# Side-chain changes in a minibinder against a bacterial RidA family protein

The target is a bacterial protein of the RidA family. The binding site combines a helical stretch, the loop residue just before it and part of a strand.

Target sequence: MSIKRLHIGPRLSQVAVHGGVVYTAGIVADDPSADTVGQTRQILDRIDQYLAEAGSDKTRILSTTIWLADMADFPAMNSVWDQWVPAGATPPRACVESRLATPAYRVEIRVIAAVA

Starting minibinder, 87 residues: SNKRRYSQREVERYLRRAARALARGGPNSPEARRALKDAYGALSQFARNNGISIDWDEFAFKFERYARAGDEEAALDVFREIVRRSQ

Backbone model:
């Protein structure tokens, strides 16, 4: 079974698909000058795009990891997340604090999902 | 940043304020959002400075559920149990 890759860059691919499963890279905001709400919105929009391109959607997410630069932003991140998740099919999630690649990044999210 | 150190008593004051805000206006009120931001920031610093590991989704679910139900002391006990287990 071959590995399908999407959004292939010189250092990493944003998406890999294998065995009926979609794996994303850790996704950060394209514009990290936004606050936590804006960064979370950018990230979740990108995840919707990547899942759709891989034949999946947010109702099929099997695993989510959220890294926050500061847990003080947990309510702000959740205010966007709670509006985004599908009722009745909320994904499994772990949210932890971690230093991110640059101080401008407030949020990073990675998902694993089943292909439809 | 991680510059400020919080005592357990200080974290409890922030958590109590957040619990009261949740009981008054629910999780989406501006008062609750501000109080939760302050409380979780203080808690995060306290946990880091004391080597305490927190499952944040589990903590928030239990704390906020008790707080929204008006059971302030049960909400604070979620934090106190974490501290007790770390000792």
């Amino acid at each position: 079974m071959s590995i399908k890759r999407l959004h292939i860059g010189p250092r990493l691919s944003q998406v890999a698909v294998h065995g009926g499963v979609v794996y994303t890279a850790g996704i950060v905001a394209d514009d990290p000058s936004a606050d936590t709400v804006g960064q979370t919105r950018q990230i979740l929009d990108r995840i919707d795009q990547y899942l759709a391109e891989a034949g999946s959607d947010k109702t099929r997410i099997l695993s989510t990891t959220i890294w926050l630069a500061d847990m003080a932003d947990f309510p702000a991140m959740n205010s966007v997340w709670d509006q985004w998740v599908p009722a009745g099919a909320t994904p499994p999630r772990a949210c932890v604090e971690s230093r991110l690649a640059t101080p401008a990044y407030r949020v990073e999210i990675r998902v694993i999902a089943a292909v439809a | 940043s991680n510059k400020r150190r919080y005592s357990q008593r200080e974290v409890e004051r922030y958590l109590r304020r957040a619990a009261r805000a949740l009981a008054r206006g629910g999780p989406n009120s501006p008062e609750a959002r501000r109080a939760l931001k302050d409380a979780y920031g203080a808690l995060s610093q306290f946990a880091r400075n004391n080597g305490i590991s927190i499952d944040w989704d589990e903590f928030a679910f239990k704390f906020e559920r008790y707080a929204r139900a008006g059971d302030e002391e049960a909400a604070l006990d979620v934090f106190r149990e974490i501290v007790r287990r770390s000792q």

On the target, D70 lies in the loop, M71 through A76 and S79 are helical, and R93, A94, C95 and E97 belong to the strand. The binder faces them with helices 2 and 3. All structures and binding effects here come from computation, and none from experiment. Each round makes one change to the template, the best design so far, and is judged against it.

## Round 1: D57→V

What does valine do in place of D57, on binder helix 3?

The variant is predicted to bind worse. D57 forms a salt bridge with target R93, whereas the valine variant cannot be placed reliably on the target. Valine has no charge to offer the arginine, which probably accounts for the loss.

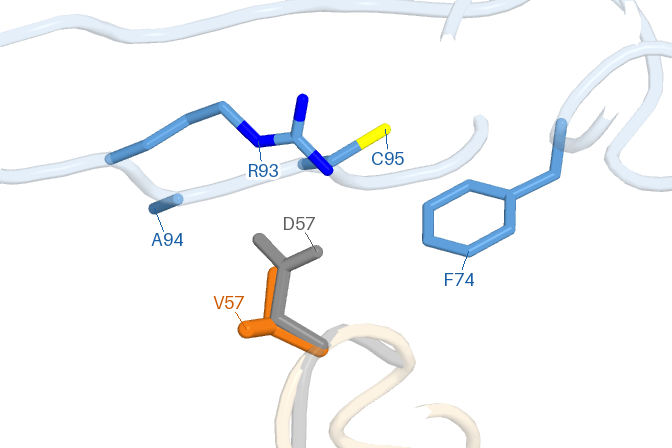
D57→V laid onto the template's pose, with the old side chain in gray, the new one in orange and target F74, R93, A94 and C95 in blue. These views use one predicted model apiece and draw its polar contacts as dashes; only those that persist from model to model count as bonds in the text.

## Round 2: D57→Q

How does a polar side chain fare here, with D57→Q?

This design is expected to be a weaker binder. Glutamine can form hydrogen bonds but cannot reproduce the salt bridge to target R93, and the modelled pose is uncertain. Polarity alone appears insufficient.

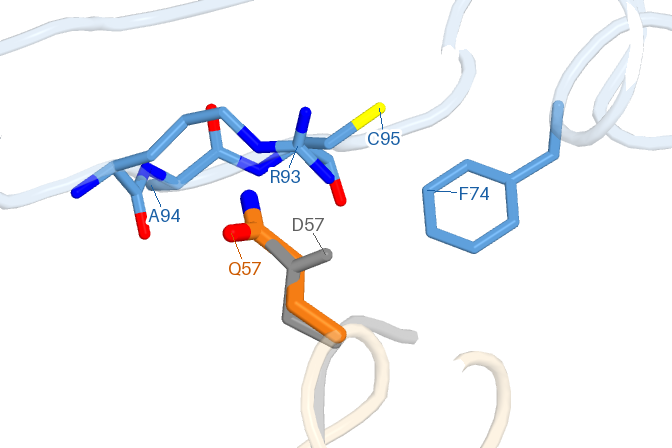
D57→Q beside target F74, R93, A94 and C95.

## Round 3: D57→L

And what follows from D57→L?

It underperforms in silico. Leucine branches at the same point as aspartate but carries methyl groups where aspartate has the oxygens that pair with target R93. No dependable pose emerges, suggesting that a similar shape cannot replace the charge.

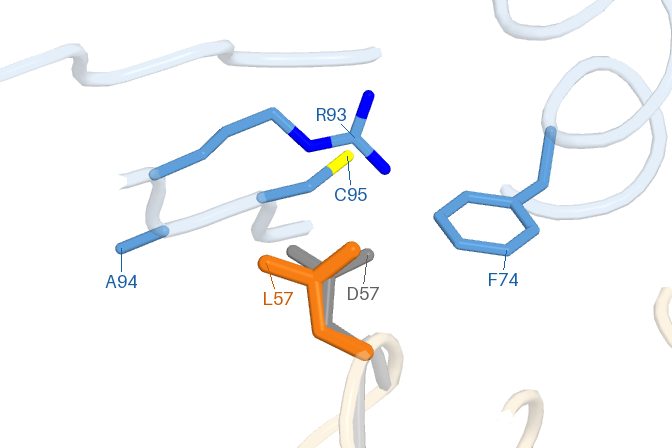
D57→L laid onto the template's pose, near target F74, R93, A94 and C95.

## Round 4: W56→I

What happens when W56, next along binder helix 3, becomes isoleucine?

The design is predicted to bind more weakly. Tryptophan rests against target M71 and F74; with isoleucine, the binder's placement is unclear. Both side chains are hydrophobic, so the likely difference is the reach and breadth of the indole ring.

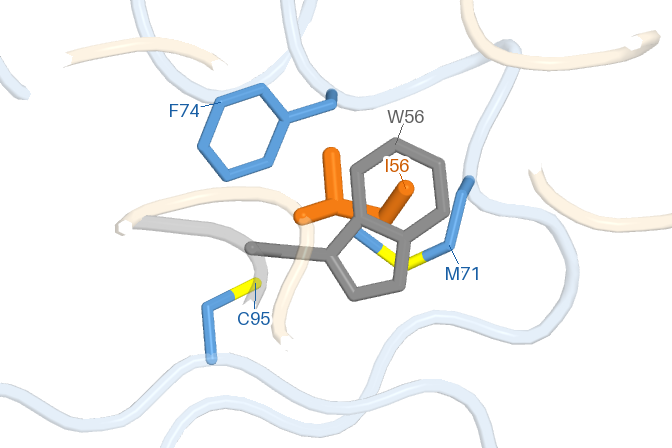
W56→I overlaid on the template's pose, with target M71, F74 and C95.

## Round 5: A60→F

How does the binder respond to A60→F, a turn further along helix 3?

It is predicted to bind worse. The alanine methyl sits against target F74, and the phenylalanine variant has no trustworthy pose. Aromatic rings often pair well, but there may be room here for only a small group.

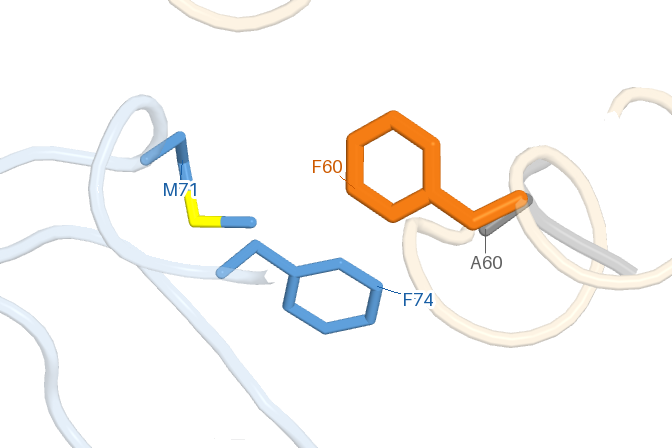
A60→F with target M71 and F74.

## Round 6: L36→I

On binder helix 2, what is the effect of exchanging L36 for its isomer, isoleucine?

A weaker binder is expected. Leucine contacts target P75, while the variant's docking is too uncertain to interpret. Isoleucine branches next to the backbone, which may suit both the helix and the approach to the proline less well.

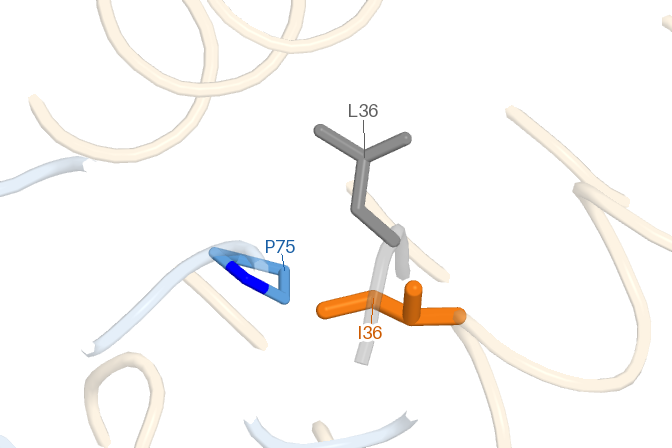
L36→I next to target P75.

## Round 7: R48→S

What comes of R48→S, further along binder helix 2?

Predicted binding is about the same, and the template keeps R48. Arginine makes a salt bridge with target E97, whereas serine makes no lasting contact. The bridge seems to add little overall, perhaps because pairing the charges barely repays the cost of taking them from water.

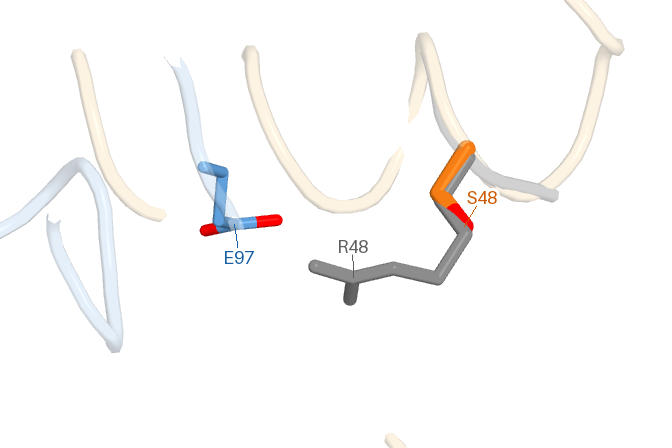
R48→S and target E97.

## Round 8: G41→A

How does adding a methyl group to binder helix 2, through G41→A, affect the design?

The variant underperforms in silico. G41 only grazes target A72, and with alanine no convincing pose is found. Alanine usually stabilizes a helix relative to glycine, but here its methyl may obstruct a close approach to the target.

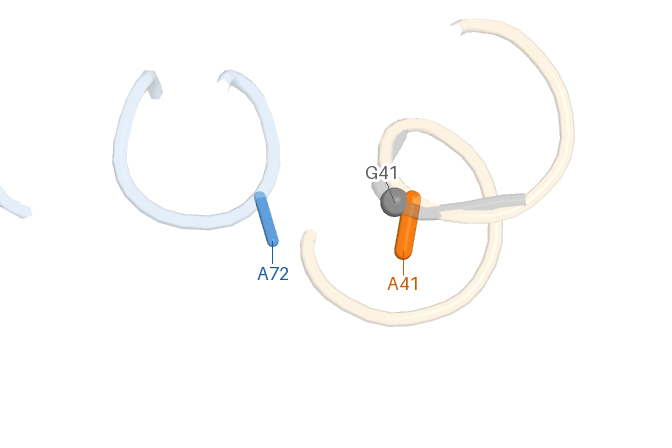
G41→A near target A72.

## Round 9: Q45→R

What does arginine do in place of Q45, on binder helix 2?

The design is predicted to bind more tightly and becomes the template. Glutamine has no consistent partner on the target, while arginine forms a salt bridge with D70 in the target's loop. Its length and positive charge plausibly let it engage a carboxylate that glutamine leaves unused.

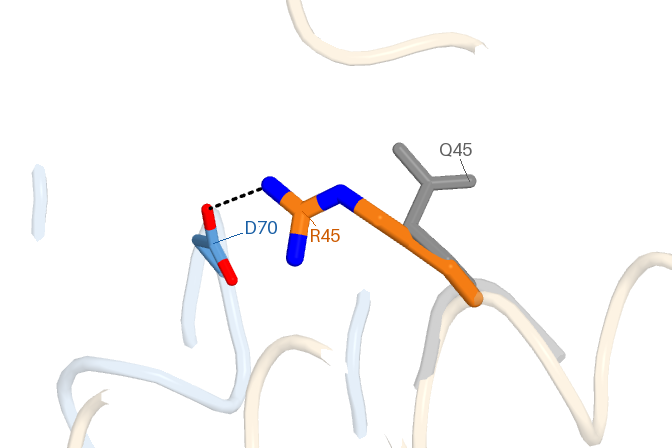
Q45→R with target D70.

## Round 10: W56→A

With R45 in place, what is the result of W56→A on binder helix 3?

The variant is predicted to bind far worse. In this template the tryptophan lies against target M71. Alanine removes the entire ring system and leaves the pose unresolved. Together with the isoleucine result, this points to a need for a large hydrophobic surface.

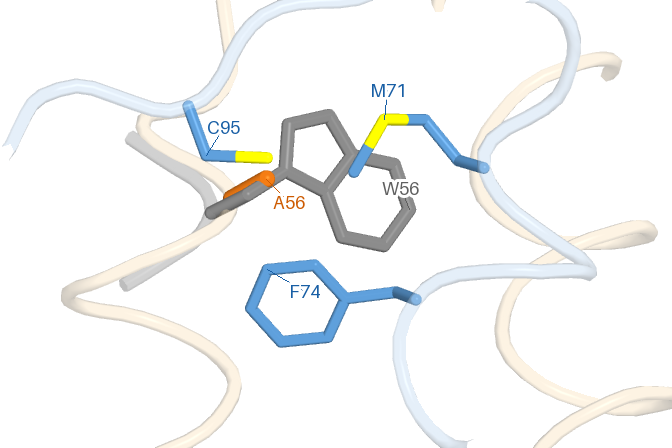
W56→A laid onto the template's pose, with target M71, F74 and C95.

## Round 11: S44→N

How does asparagine compare with S44 on binder helix 2?

It is predicted to bind more weakly, so serine stays. Both residues touch target M71 and hydrogen-bond to target E97, so the contacts do not explain the difference.

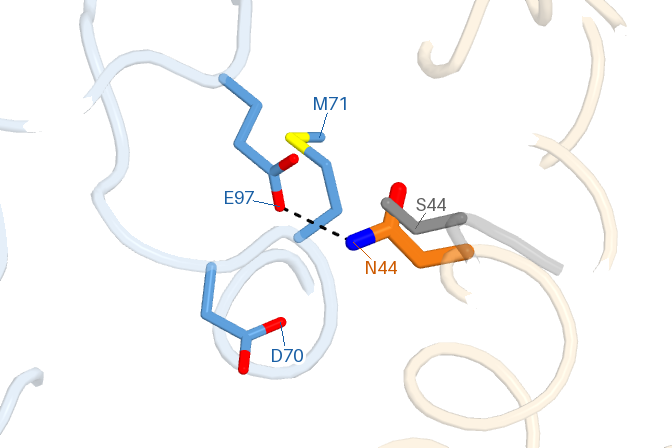
S44→N among target D70, M71 and E97.

## Round 12: A60→W

What happens with tryptophan in place of A60 on binder helix 3?

This is expected to be a much weaker binder. Alanine fits against target F74, but the tryptophan variant cannot be positioned with confidence. As with phenylalanine, crowding is the likely cause: a bulky ring could hold helix 3 away from the target.

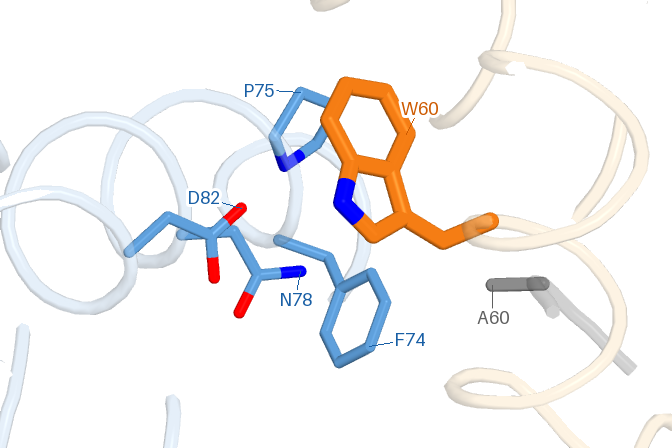
A60→W with target F74, P75, N78 and D82.

## Round 13: G41→A

How does G41→A fare now that the binder carries R45?

It underperforms in silico by a wide margin. Glycine's glancing contact with target A72 again gives way to an uncertain pose. The same direction in two templates suggests that a residue with little contact can matter for the space it leaves.

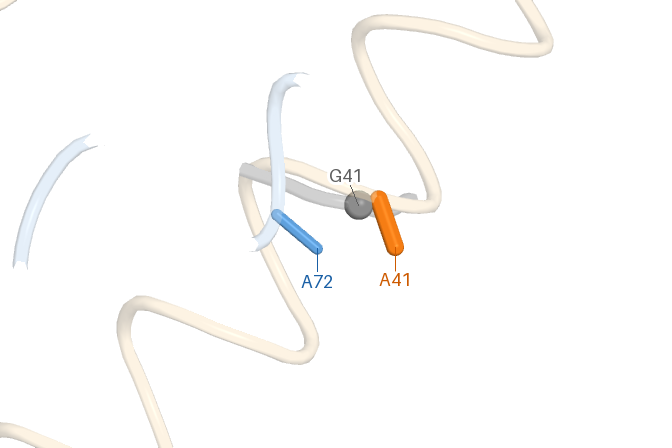
G41→A beside target A72.

## Round 14: L36→Q

What is the effect of putting glutamine in place of L36 on binder helix 2?

The design is predicted to bind better, and Q36 joins R45 in the template. Glutamine rests on target P75 as leucine does, so no new contact explains the gain. Possibly its methylene groups preserve the packing while its amide tip is more comfortable in water.

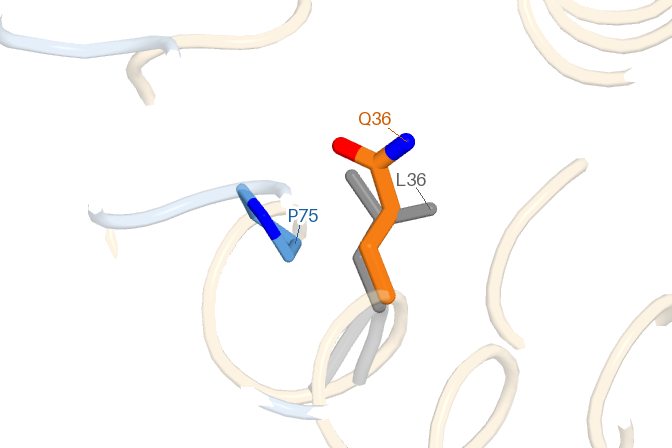
L36→Q next to target P75.

## Round 15: D57→M

How does the flexible side chain of methionine serve in place of binder D57?

Predicted binding is far weaker. The salt bridge from helix 3 to target R93 is no longer possible, and the complex has no reliable arrangement. Four uncharged replacements of different shapes have now fallen short, which makes the negative charge the likely requirement.

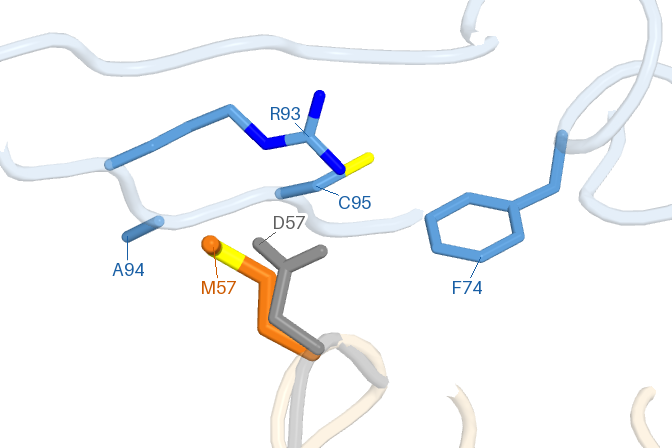
D57→M overlaid on the template's pose, with target F74, R93, A94 and C95.

## Round 16: K37→Q

What follows from K37→Q on binder helix 2?

The two designs perform about equally in silico, and K37 is retained. Lysine lies against target A72 and forms a salt bridge with target D73; glutamine keeps only the A72 contact. Like the pairing of binder R48 with target E97, this bridge appears dispensable.

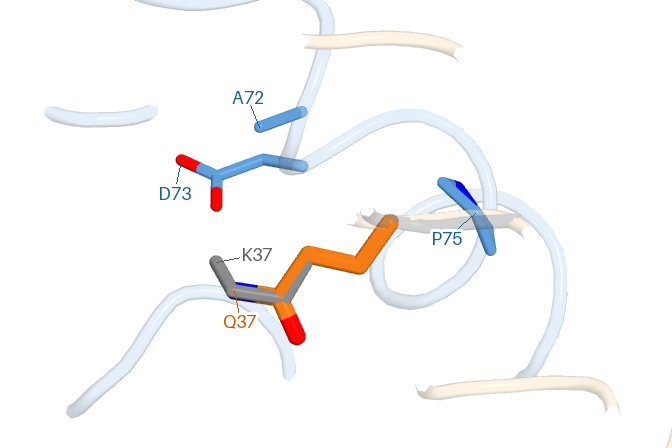
K37→Q with target A72, D73 and P75.

## Round 17: Y40→W

What does exchanging one aromatic residue for another, Y40→W, do on binder helix 2?

The variant is predicted to bind much more weakly. Tyrosine spans target F74 and P75, while tryptophan touches only F74. The larger ring system probably fits this surface less well, and it also lacks tyrosine's hydroxyl, so the lost proline contact need not be the whole cause.

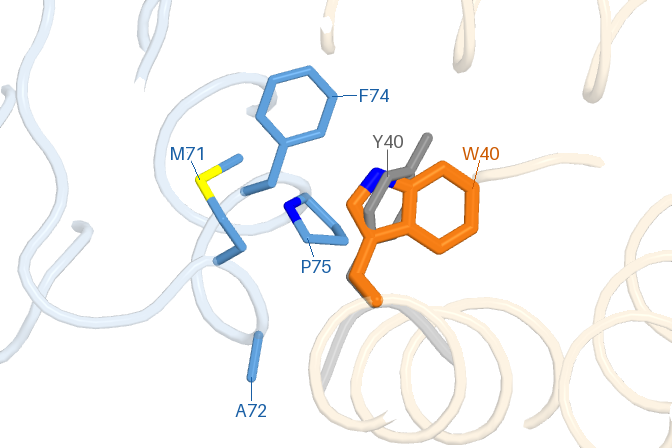
Y40→W with target M71, A72, F74 and P75.

## Round 18: Q36→Y

How does tyrosine compare with Q36 on binder helix 2?

A far weaker binder is expected. Both residues contact target P75, so the contacts leave the drop unexplained. Across glutamine, leucine, isoleucine and tyrosine, one consistent reading is that this position prefers a moderately sized side chain with no branch beside the backbone.

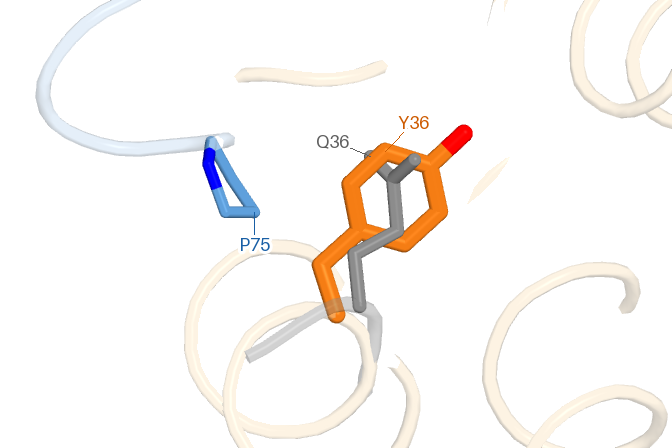
Q36→Y beside target P75.

## Round 19: R33→Q

What happens when R33, early in binder helix 2, becomes glutamine?

The variant outperforms the template in silico and replaces it. Arginine merely brushes target S79, whereas glutamine hydrogen-bonds to the backbone of target P75 and A76 and rests against P75. Its shorter, amide-tipped side chain seems well placed for those backbone groups.

Elsewhere, binder loop residue N28 gains a contact with target S79, and binder Y40 loses its contact with P75. The predicted gain may therefore reflect a small resettling as well as the new hydrogen bonds.

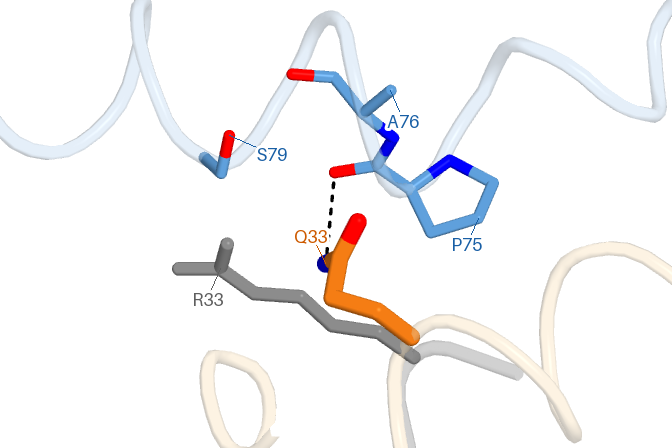
R33→Q with target P75, A76 and S79.

## The resulting design and what the predictions favor

The best design carries Q45→R, L36→Q and R33→Q. It is predicted to bind far better than the starting design, and its interface is modelled with confidence.

Final sequence: SNKRRYSQREVERYLRRAARALARGGPNSPEAQRAQKDAYGALSRFARNNGISIDWDEFAFKFERYARAGDEEAALDVFREIVRRSQ

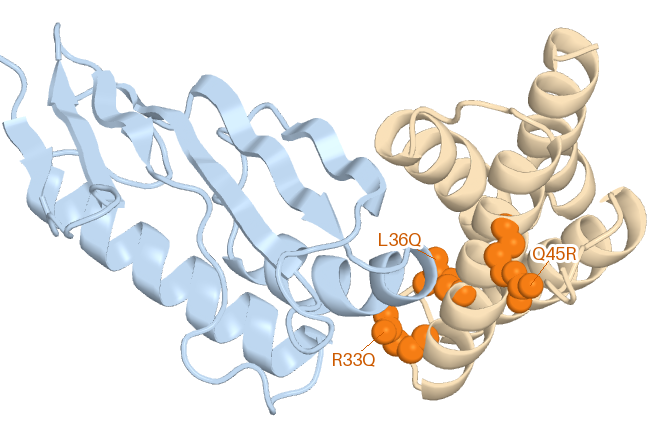
The whole final complex, with the target in pale blue, the binder in pale orange and the side chains that differ from the start as orange spheres.

On binder helix 3, the predictions favor a negative charge at 57 facing target R93, a broad tryptophan at 56 against target M71, and a small alanine at 60 against target F74.

On helix 2, they favor glutamines at 33 and 36 around target P75, tyrosine at 40 against F74, glycine at 41 and serine at 44 beside M71. Arginine is preferred at 45, although the salt bridge it makes with target D70 on introduction is not among the final model's contacts. The charges of binder K37 and R48 seem less important, since each can be removed singly with little predicted effect.

The changes to avoid, according to the predictions, are neutralizing 57, shrinking 56, enlarging 40, 41, 44 or 60, and placing isoleucine or tyrosine at 36.